# Reshaping an antibody against a Blastocystis ubiquitin-like domain

An aspartate sits in a loop between a glycine and a lysine, offering a negative charge in the middle of a site otherwise rich in greasy and aromatic side chains. It belongs to our target, a ubiquitin-like domain-containing protein from Blastocystis, and the binder is an antibody Fv. Every structure and outcome here comes from computation, and none has been measured in the lab.

Target sequence: MHITAKYFDNVYEFDVEPSDWLLSLKKKISAVTHLATDEVQIMIGDKILHLEKKLSYYGIEEGTELYVFKKKTV

Starting antibody: VH: EVKLQESGPSLVKPSQTLSLTCSVTGDSVTSGPWSWIRQFPGNRLEYMGFVNSEGETAYNPSLKSRISITRDTSKNQYYLDLNSVTTEDTAVYYCANLVKSYWGQGTTVTVSS VL: DIELTQSPATLSVTPGNSVSISCRASQSHPHSNDPIIIFWYQQKSHESPRLLIKYNSILQSGIPSRFSGSGSGTDFTLSINSVETEDLAVYFCQQSLYDSVTFGGGTKLEIK

Structure prediction before any mutation:
Amino acid sequence: MHITAKYFDNVYEFDVEPSDWLLSLKKKISAVTHLATDEVQIMIGDKILHLEKKLSYYGIEEGTELYVFKKKTV
Amino acid sequence: EVKLQESGPSLVKPSQTLSLTCSVTGDSVTSGPWSWIRQFPGNRLEYMGFVNSEGETAYNPSLKSRISITRDTSKNQYYLDLNSVTTEDTAVYYCANLVKSYWGQGTTVTVSS
Amino acid sequence: DIELTQSPATLSVTPGNSVSISCRASQSHPHSNDPIIIFWYQQKSHESPRLLIKYNSILQSGIPSRFSGSGSGTDFTLSINSVETEDLAVYFCQQSLYDSVTFGGGTKLEIK
């Protein structure tokens, strides 16, 4: 299924499956945004996505738009 | 078009269980988190909890001993049960999907002897 | 838990003037590096809330451009430039942390 993630003014497209782990998607986003993986926050609607969940847990489907934010540095 | 409609009693006596139904049309009750939110007199909104696409639930800790959210996929409905109500549970009750920004019309429930 | 404090609780404004509504989080997310992200809602009398602004500053489709959102950290603002009589409503901010959702106490905008 095709989804998008927005980081600032940039929109990135991904091919994913509902059974994929969010950690896998987080790594793909890390690669294209050049954020460290532990700096990546992914949101769908008001929900912050946990890496220990599958995409299906949050109802991610064809055409879902995700939003990416940088976590605060420790 | 997606529509959420709350239904249930408008008057409940103290110590009883408040039971509400949300009927979902235009989307599947299995497609994401479906929530209950209530609004007290004076406008304060309180998030109560959700049931997700896999049937898992999460509840506001302040309600955890009294609340149950369930669903019936064949009727495309989900439900709120709130046990042992008091007058402090008097509110407008909304069903909602905050991920997709869907809100029902709200149903007023008064808890009174 | 994160508390959201809105101020003022009530605003009275003449049409054409601009207003700002404040939403302040009591703290950053405890035990997490996730930034606080605010959603703004408008609720007119006898209606359910309507989403105006998502992700601090992104205007929802169909919402007039006189509405805008700003802020970061623990301090966030909804601005209404040139208020119109149809803007009479209660305004709420909202944030979420995992399965926890918190709303601000609301700001009532009155027109005069």

Numbering runs sequentially along each chain rather than following an antibody scheme. Antibody residues are marked heavy or light, and all others belong to the target.

In the starting model, that aspartate, Asp46, meets both CDR3 loops. The light chain covers the strand residues Met43, Tyr67 and Phe69, while heavy CDR2 lies against Ser56 and Tyr57 on a short helix. Each design is built on the current lead, initially the starting antibody, and compared with it.

1. Light I37L alters a CDR1 isoleucine that rests against Met43 and Phe69. The result is a predicted loss. No reliable pose emerges, so the leucine's contacts are unknown. The two side chains are equally large and similarly greasy, which suggests that this patch is sensitive to where the chain branches.

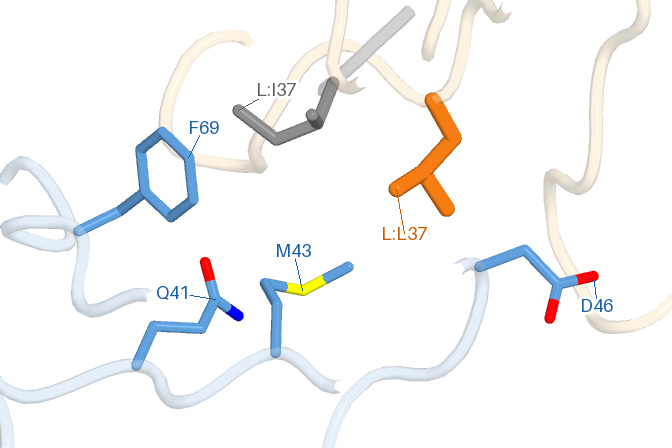
Light I37L near Met43 and Phe69, with the old side chain in gray, the new one in orange and target residues in blue. These views use one predicted model apiece and draw its polar contacts as dashes; the description keeps to bonds found in a majority of the models.

2. Light N33D puts a charge on an asparagine that hydrogen bonds to the backbone of Lys72. It is predicted to be neutral, and the lead stays. The aspartate lies against Lys71 and bonds to Lys72 backbone to backbone. An acid seems a natural partner for these lysines, but it forms no salt bridge, perhaps explaining the lack of benefit.

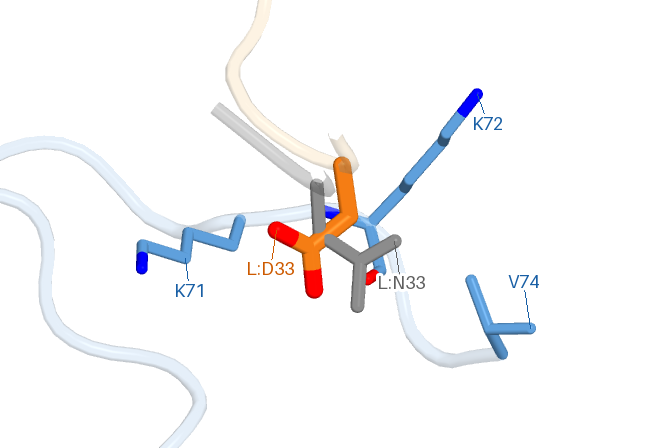
Light N33D beside Lys71, Lys72 and Val74.

3. Light S96K replaces a CDR3 serine that touches Asp46 and hydrogen bonds to it. This design comes out behind in the prediction, and its placement on the target is uncertain. Lysine could in principle pair with the aspartate, but it is probably too long for a spot where serine already reaches.

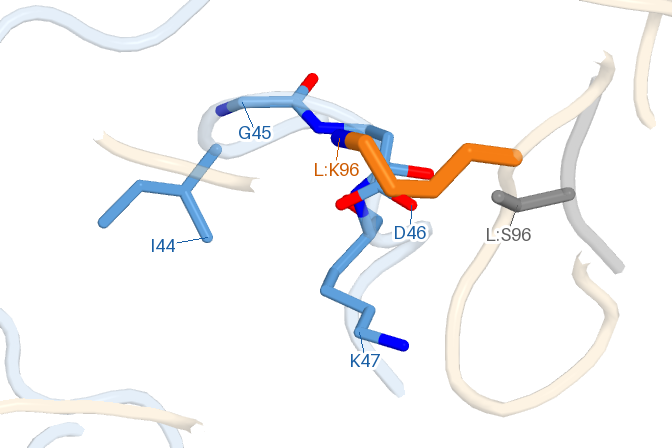
Light S96K, laid onto the earlier design's pose, near Asp46 and Lys47.

4. Light I37N returns to the isoleucine over Met43 and Phe69, this time with a polar side chain. The predicted loss is large. There is no trustworthy pose to inspect, but an amide would gain little from these nonpolar neighbours. Together with the leucine result, this suggests that both shape and hydrophobicity count here.

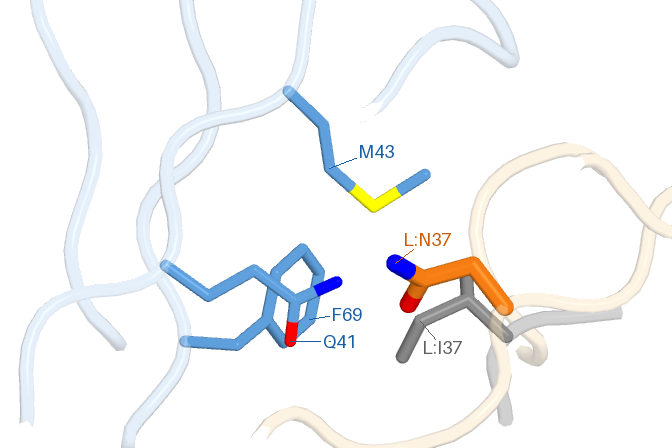
Light I37N, laid onto the earlier design's pose, near Met43 and Phe69.

5. Heavy E56K is combined with light H29M/F39W. Heavy Glu56 leans on Tyr57, light His29 grazes Ile48, and light Phe39 covers Met43, Gly45 and Asp46. The combination is expected to be a weaker binder. With a charge reversal, a larger ring and a lost histidine arriving together, and no dependable pose, the blame cannot be assigned from this design.

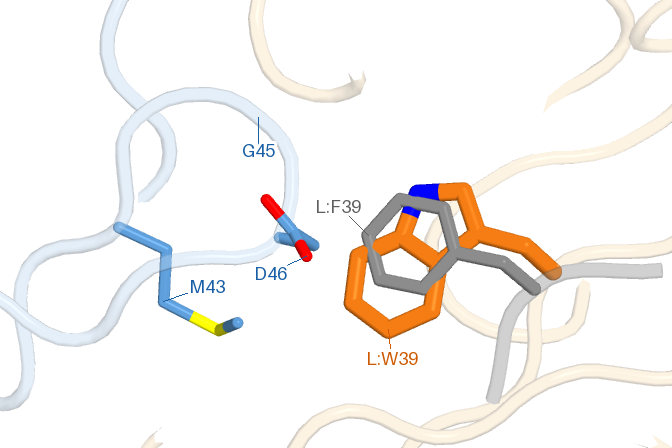
Light F39W with Met43, Gly45 and Asp46.

6. Light Y55M changes a CDR2 tyrosine that spans Met43, Gly45, Tyr67 and Phe69 and hydrogen bonds to the Gly45 backbone. The substitution is predicted to impair binding, and the complex cannot be modelled with confidence. Methionine is hydrophobic, but it has neither a flat ring nor a hydroxyl, and both plausibly matter on this surface.

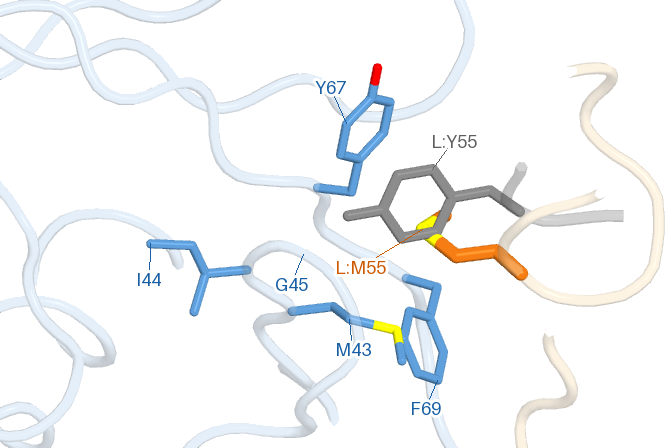
Light Y55M among Met43, Gly45, Tyr67 and Phe69.

7. Heavy S31K/E56D comes with light H31L. Heavy Ser31 only brushes Gly59, heavy Glu56 rests on Tyr57, and light His31 has no lasting target contact. Predicted binding is essentially unchanged, so the lead stands. Heavy Lys31 forms a salt bridge with Glu61, the shorter heavy Asp56 hardly reaches Tyr57, and light Leu31 makes no stable contact. Heavy CDR2 gains hydrogen bonds to Tyr57 while heavy Glu54 loses its bond to Ser56, so gains and losses may cancel.

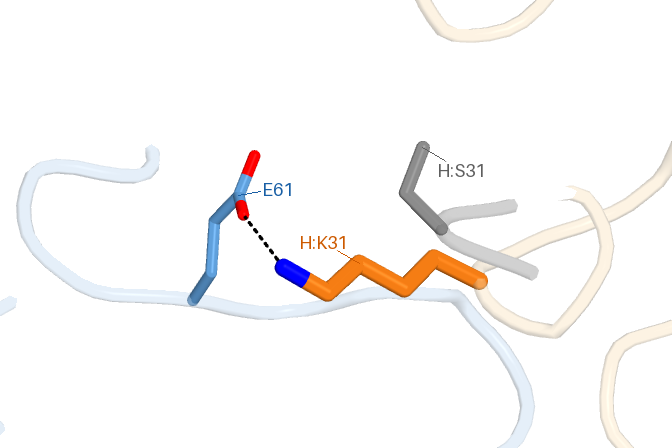
Heavy S31K and the target's Glu61.

8. Heavy V99K joins light H29L/Y98D. Heavy Val99 sits against Ile44, light His29 skims Ile48, and light Tyr98 contacts His50. The design comes out far behind in the prediction, without a credible pose. Turning two contacting side chains into charged ones could be costly, although none of the substitutions is isolated.

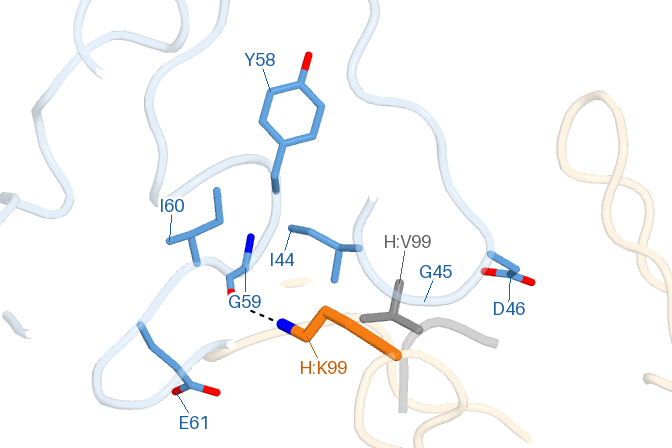
Heavy V99K with nearby Ile44, Asp46, Tyr58 and Glu61.

9. Light F39W is now tested alone, enlarging the ring that covers Met43, Gly45 and Asp46. It is predicted to be deleterious. The pose is again unresolved, but tryptophan may be too bulky against this loop. The substitution could thus account for the loss in design 5, though that does not clear its companions.

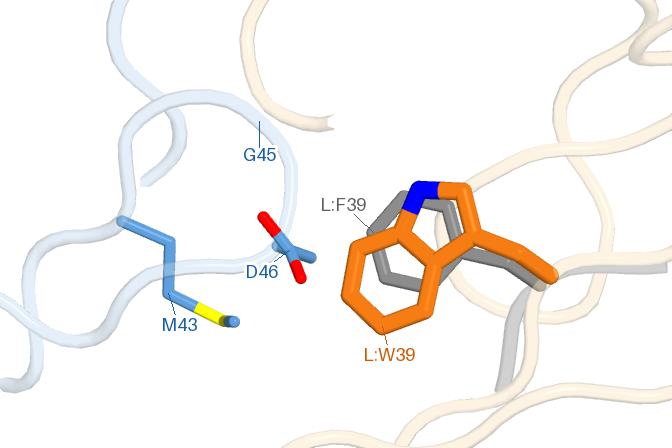
Light F39W next to Met43, Gly45 and Asp46.

10. Heavy G32F adds an aromatic ring in CDR1, where glycine makes only a glancing contact with Gly59. This brings a large predicted gain and becomes the current lead. The phenylalanine settles against Lys47 and Tyr58, probably filling space that glycine leaves empty. Heavy CDR2 also trades its hydrogen bonds to Ser56 for bonds to Tyr57, although a similar shift in design 7 came with no net benefit.

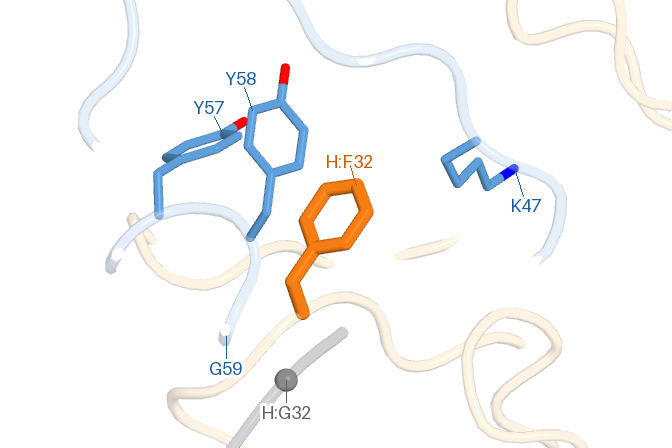
Heavy G32F near Lys47, Tyr57, Tyr58 and Gly59.

11. Heavy V99Q swaps the CDR3 valine touching Ile44 for a longer, polar residue. The prediction puts it behind the lead. Glutamine keeps the Ile44 contact and hydrogen bonds to the Tyr58 backbone, but heavy Phe32 comes away from Lys47 and Tyr58. The new bond apparently does not repay the disturbance, and a compact nonpolar residue may suit Ile44 better.

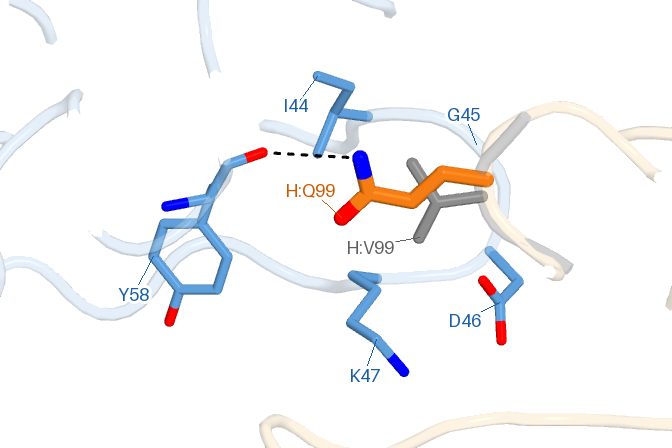
Heavy V99Q alongside Ile44, Lys47 and Tyr58.

12. Heavy P33L replaces a proline that just reaches Lys47. A weaker binder is expected. Leucine takes over the contacts with Lys47 and Tyr58, while heavy Phe32 moves to Ile44 and Glu61. Heavy Ser31 gains a hydrogen bond to Glu61, and heavy Asn52 loses one to Tyr57. These exchanges do not clearly explain the loss.

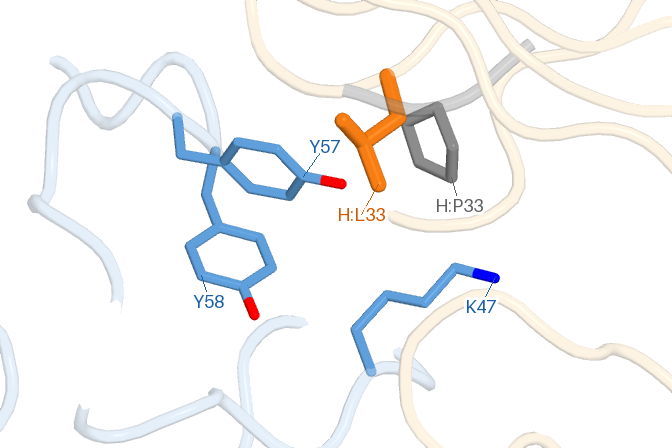
Heavy P33L with Lys47, Tyr57 and Tyr58.

13. Heavy E54L removes the charge from a CDR2 glutamate lying against Tyr57. It is predicted to impair binding severely. Leucine touches Ser56 instead, heavy CDR2 rearranges its hydrogen bonds, and heavy Phe32 shifts toward Ile44. This edge of the site may prefer a polar partner, but the contacts leave the size of the drop unexplained.

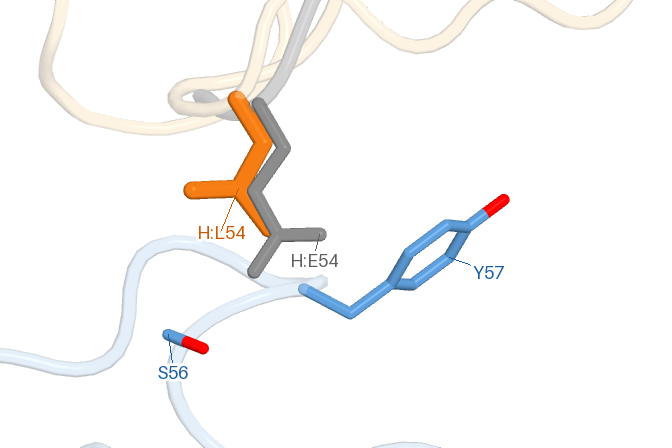
Heavy E54L near Ser56 and Tyr57, with the old binder laid onto the new pose.

14. Heavy P33L returns, accompanied by light S100L/V101S. Heavy Pro33 grazes Lys47, light Ser100 has no persistent contact, and light Val101 brushes Asp46 and Lys47. The design comes out ahead in the prediction, and all three substitutions are carried forward. Heavy Leu33 again lies on Lys47 and Tyr58, with heavy Phe32 on Ile44 and Gly59. Light Leu100 only skims Lys47, while light Ser101 hydrogen bonds to Asp46 and Lys47. Since heavy P33L alone is a predicted loss, the light pair appears to tip the balance. The serine's bonds are a plausible reason, but neither light substitution is tested separately.

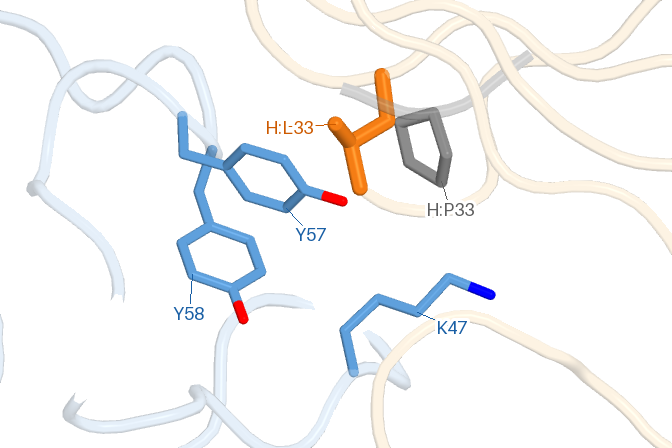
Heavy P33L, one of this design's substitutions, beside Lys47, Tyr57 and Tyr58.

15. Light Y55L revisits the tyrosine that covers Met43, Gly45, Tyr67 and Phe69 and bonds to the Gly45 backbone. The outcome is a large predicted loss. Leucine still reaches Met43, Tyr67 and Phe69, but loses Gly45 and the hydrogen bond, and light Ile58 slips off Tyr67. As with methionine, hydrophobicity alone seems unable to replace the ring and its hydroxyl.

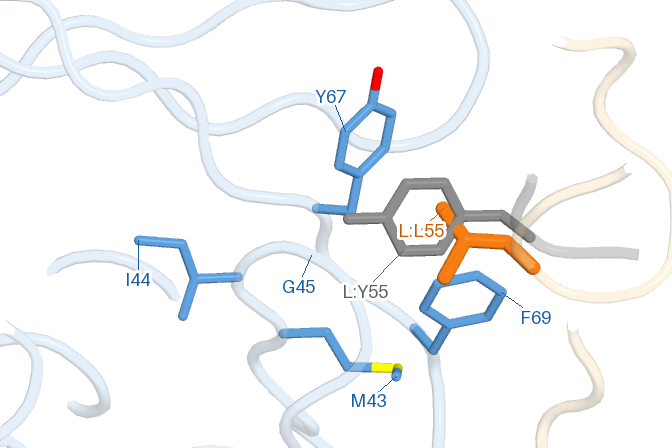
Light Y55L among Met43, Gly45, Tyr67 and Phe69.

16. Light D99Y changes a CDR3 aspartate that hydrogen bonds to Tyr57 and, through its own backbone, to Lys47. This is expected to be a much weaker binder. Tyrosine retains the backbone bond but loses the one to Tyr57, and light Gln94 and light Ser96 each give up an interaction with Asp46. The bulky ring may unsettle the loop's fit around that acid.

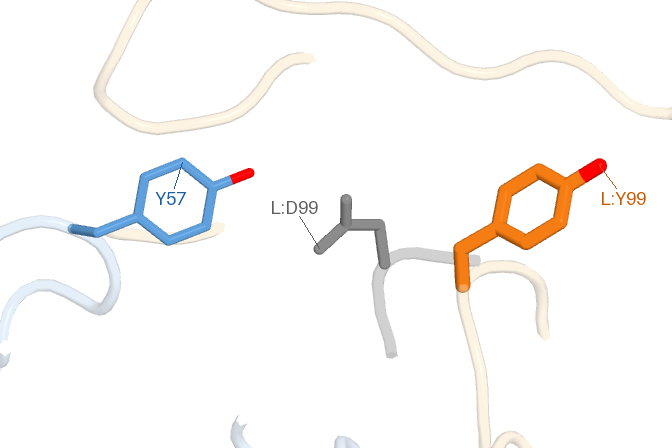
Light D99Y and the target's Tyr57.

17. Light S96K is tried on the current lead, where the serine touches Asp46 and Lys47 and hydrogen bonds to both the side chain and backbone of Asp46. It is predicted to be strongly deleterious. Lysine lies against Met43 and Asp46 without forming a salt bridge, and light Gln94 loses its hold on Asp46. As in design 3, the likely problem is a long side chain where a short one fits.

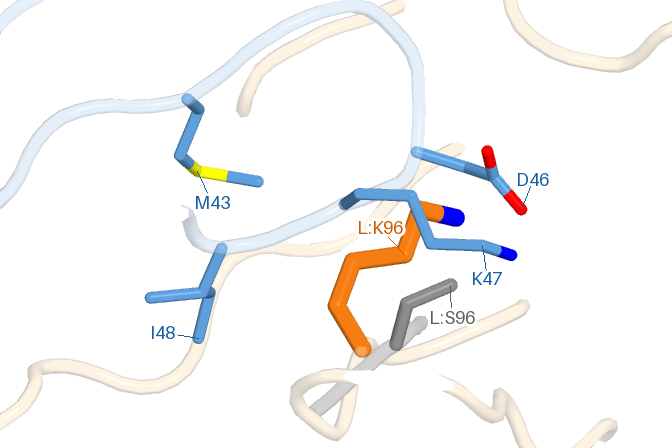
Light S96K near Met43, Asp46, Lys47 and Ile48.

18. Light P35V replaces a CDR1 proline that rests on Gln41 and Lys71. The substitution is predicted to improve binding and is kept. Valine stays against Lys71, and its backbone hydrogen bonds to Gln41, plausibly because it has the amide hydrogen that proline lacks. Changes farther away may contribute too. Heavy Tyr47 and heavy Phe50 engage Lys47 and light Leu97 pairs with the Ile48 backbone, although light Ser96 loses its bond to the Asp46 side chain.

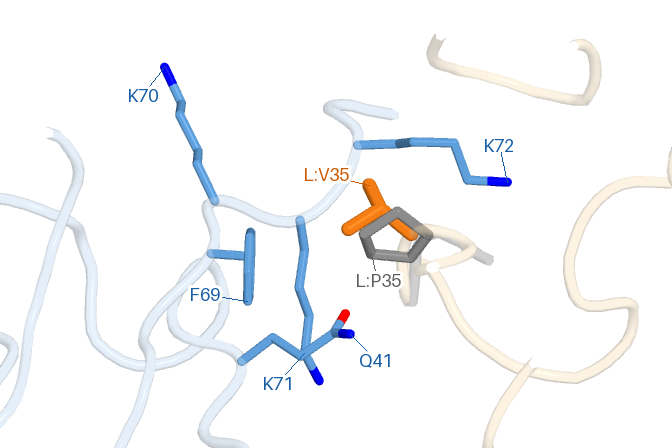
Light P35V with Gln41, Phe69, Lys71 and Lys72.

The best design overall is design 18, carrying heavy G32F/P33L and light P35V/S100L/V101S. Its interface is modelled with confidence, and it is expected to be a far stronger binder than the starting antibody.

Final antibody: VH: EVKLQESGPSLVKPSQTLSLTCSVTGDSVTSFLWSWIRQFPGNRLEYMGFVNSEGETAYNPSLKSRISITRDTSKNQYYLDLNSVTTEDTAVYYCANLVKSYWGQGTTVTVSS VL: DIELTQSPATLSVTPGNSVSISCRASQSHPHSNDVIIIFWYQQKSHESPRLLIKYNSILQSGIPSRFSGSGSGTDFTLSINSVETEDLAVYFCQQSLYDLSTFGGGTKLEIK

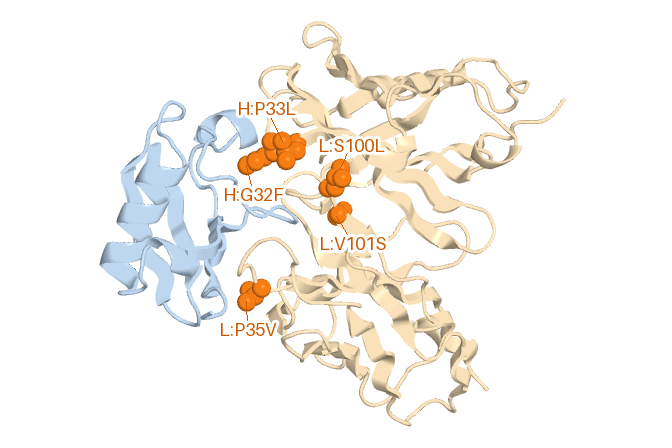
The final complex, with the target in pale blue, the antibody in pale orange and side chains that differ from the start as orange spheres.

What does this target want from a binder? On the strand surface of Met43, Tyr67 and Phe69, the predictions favor closely fitted hydrophobic residues: isoleucine at light 37, phenylalanine at light 39, and tyrosine at light 55, which also bonds to the Gly45 backbone. Even conservative replacements are predicted losses here.

Around Asp46 and Lys47, they favor small polar side chains in light CDR3, namely serine at light 96 and aspartate at light 99. Serine at light 101 is supported only as part of a combination, and its bonds are not evident in the final model.

The region around Ile44, Tyr58 and Gly59 appears to reward nonpolar cover, above all phenylalanine at heavy 32, with a compact valine at heavy 99. Leucine at heavy 33 is favored only alongside the light CDR3 substitutions. At the edges, the predictions prefer glutamate at heavy 54, near Ser56 and Tyr57, and valine at light 35, whose backbone can bond to Gln41.

They argue against forcing lysine into light 96 or a large ring into light 99, and against making light 37 or heavy 99 polar. A nearby opposite charge is not enough reason to add a charged residue, since on this site a side chain seems to need the right size and shape first.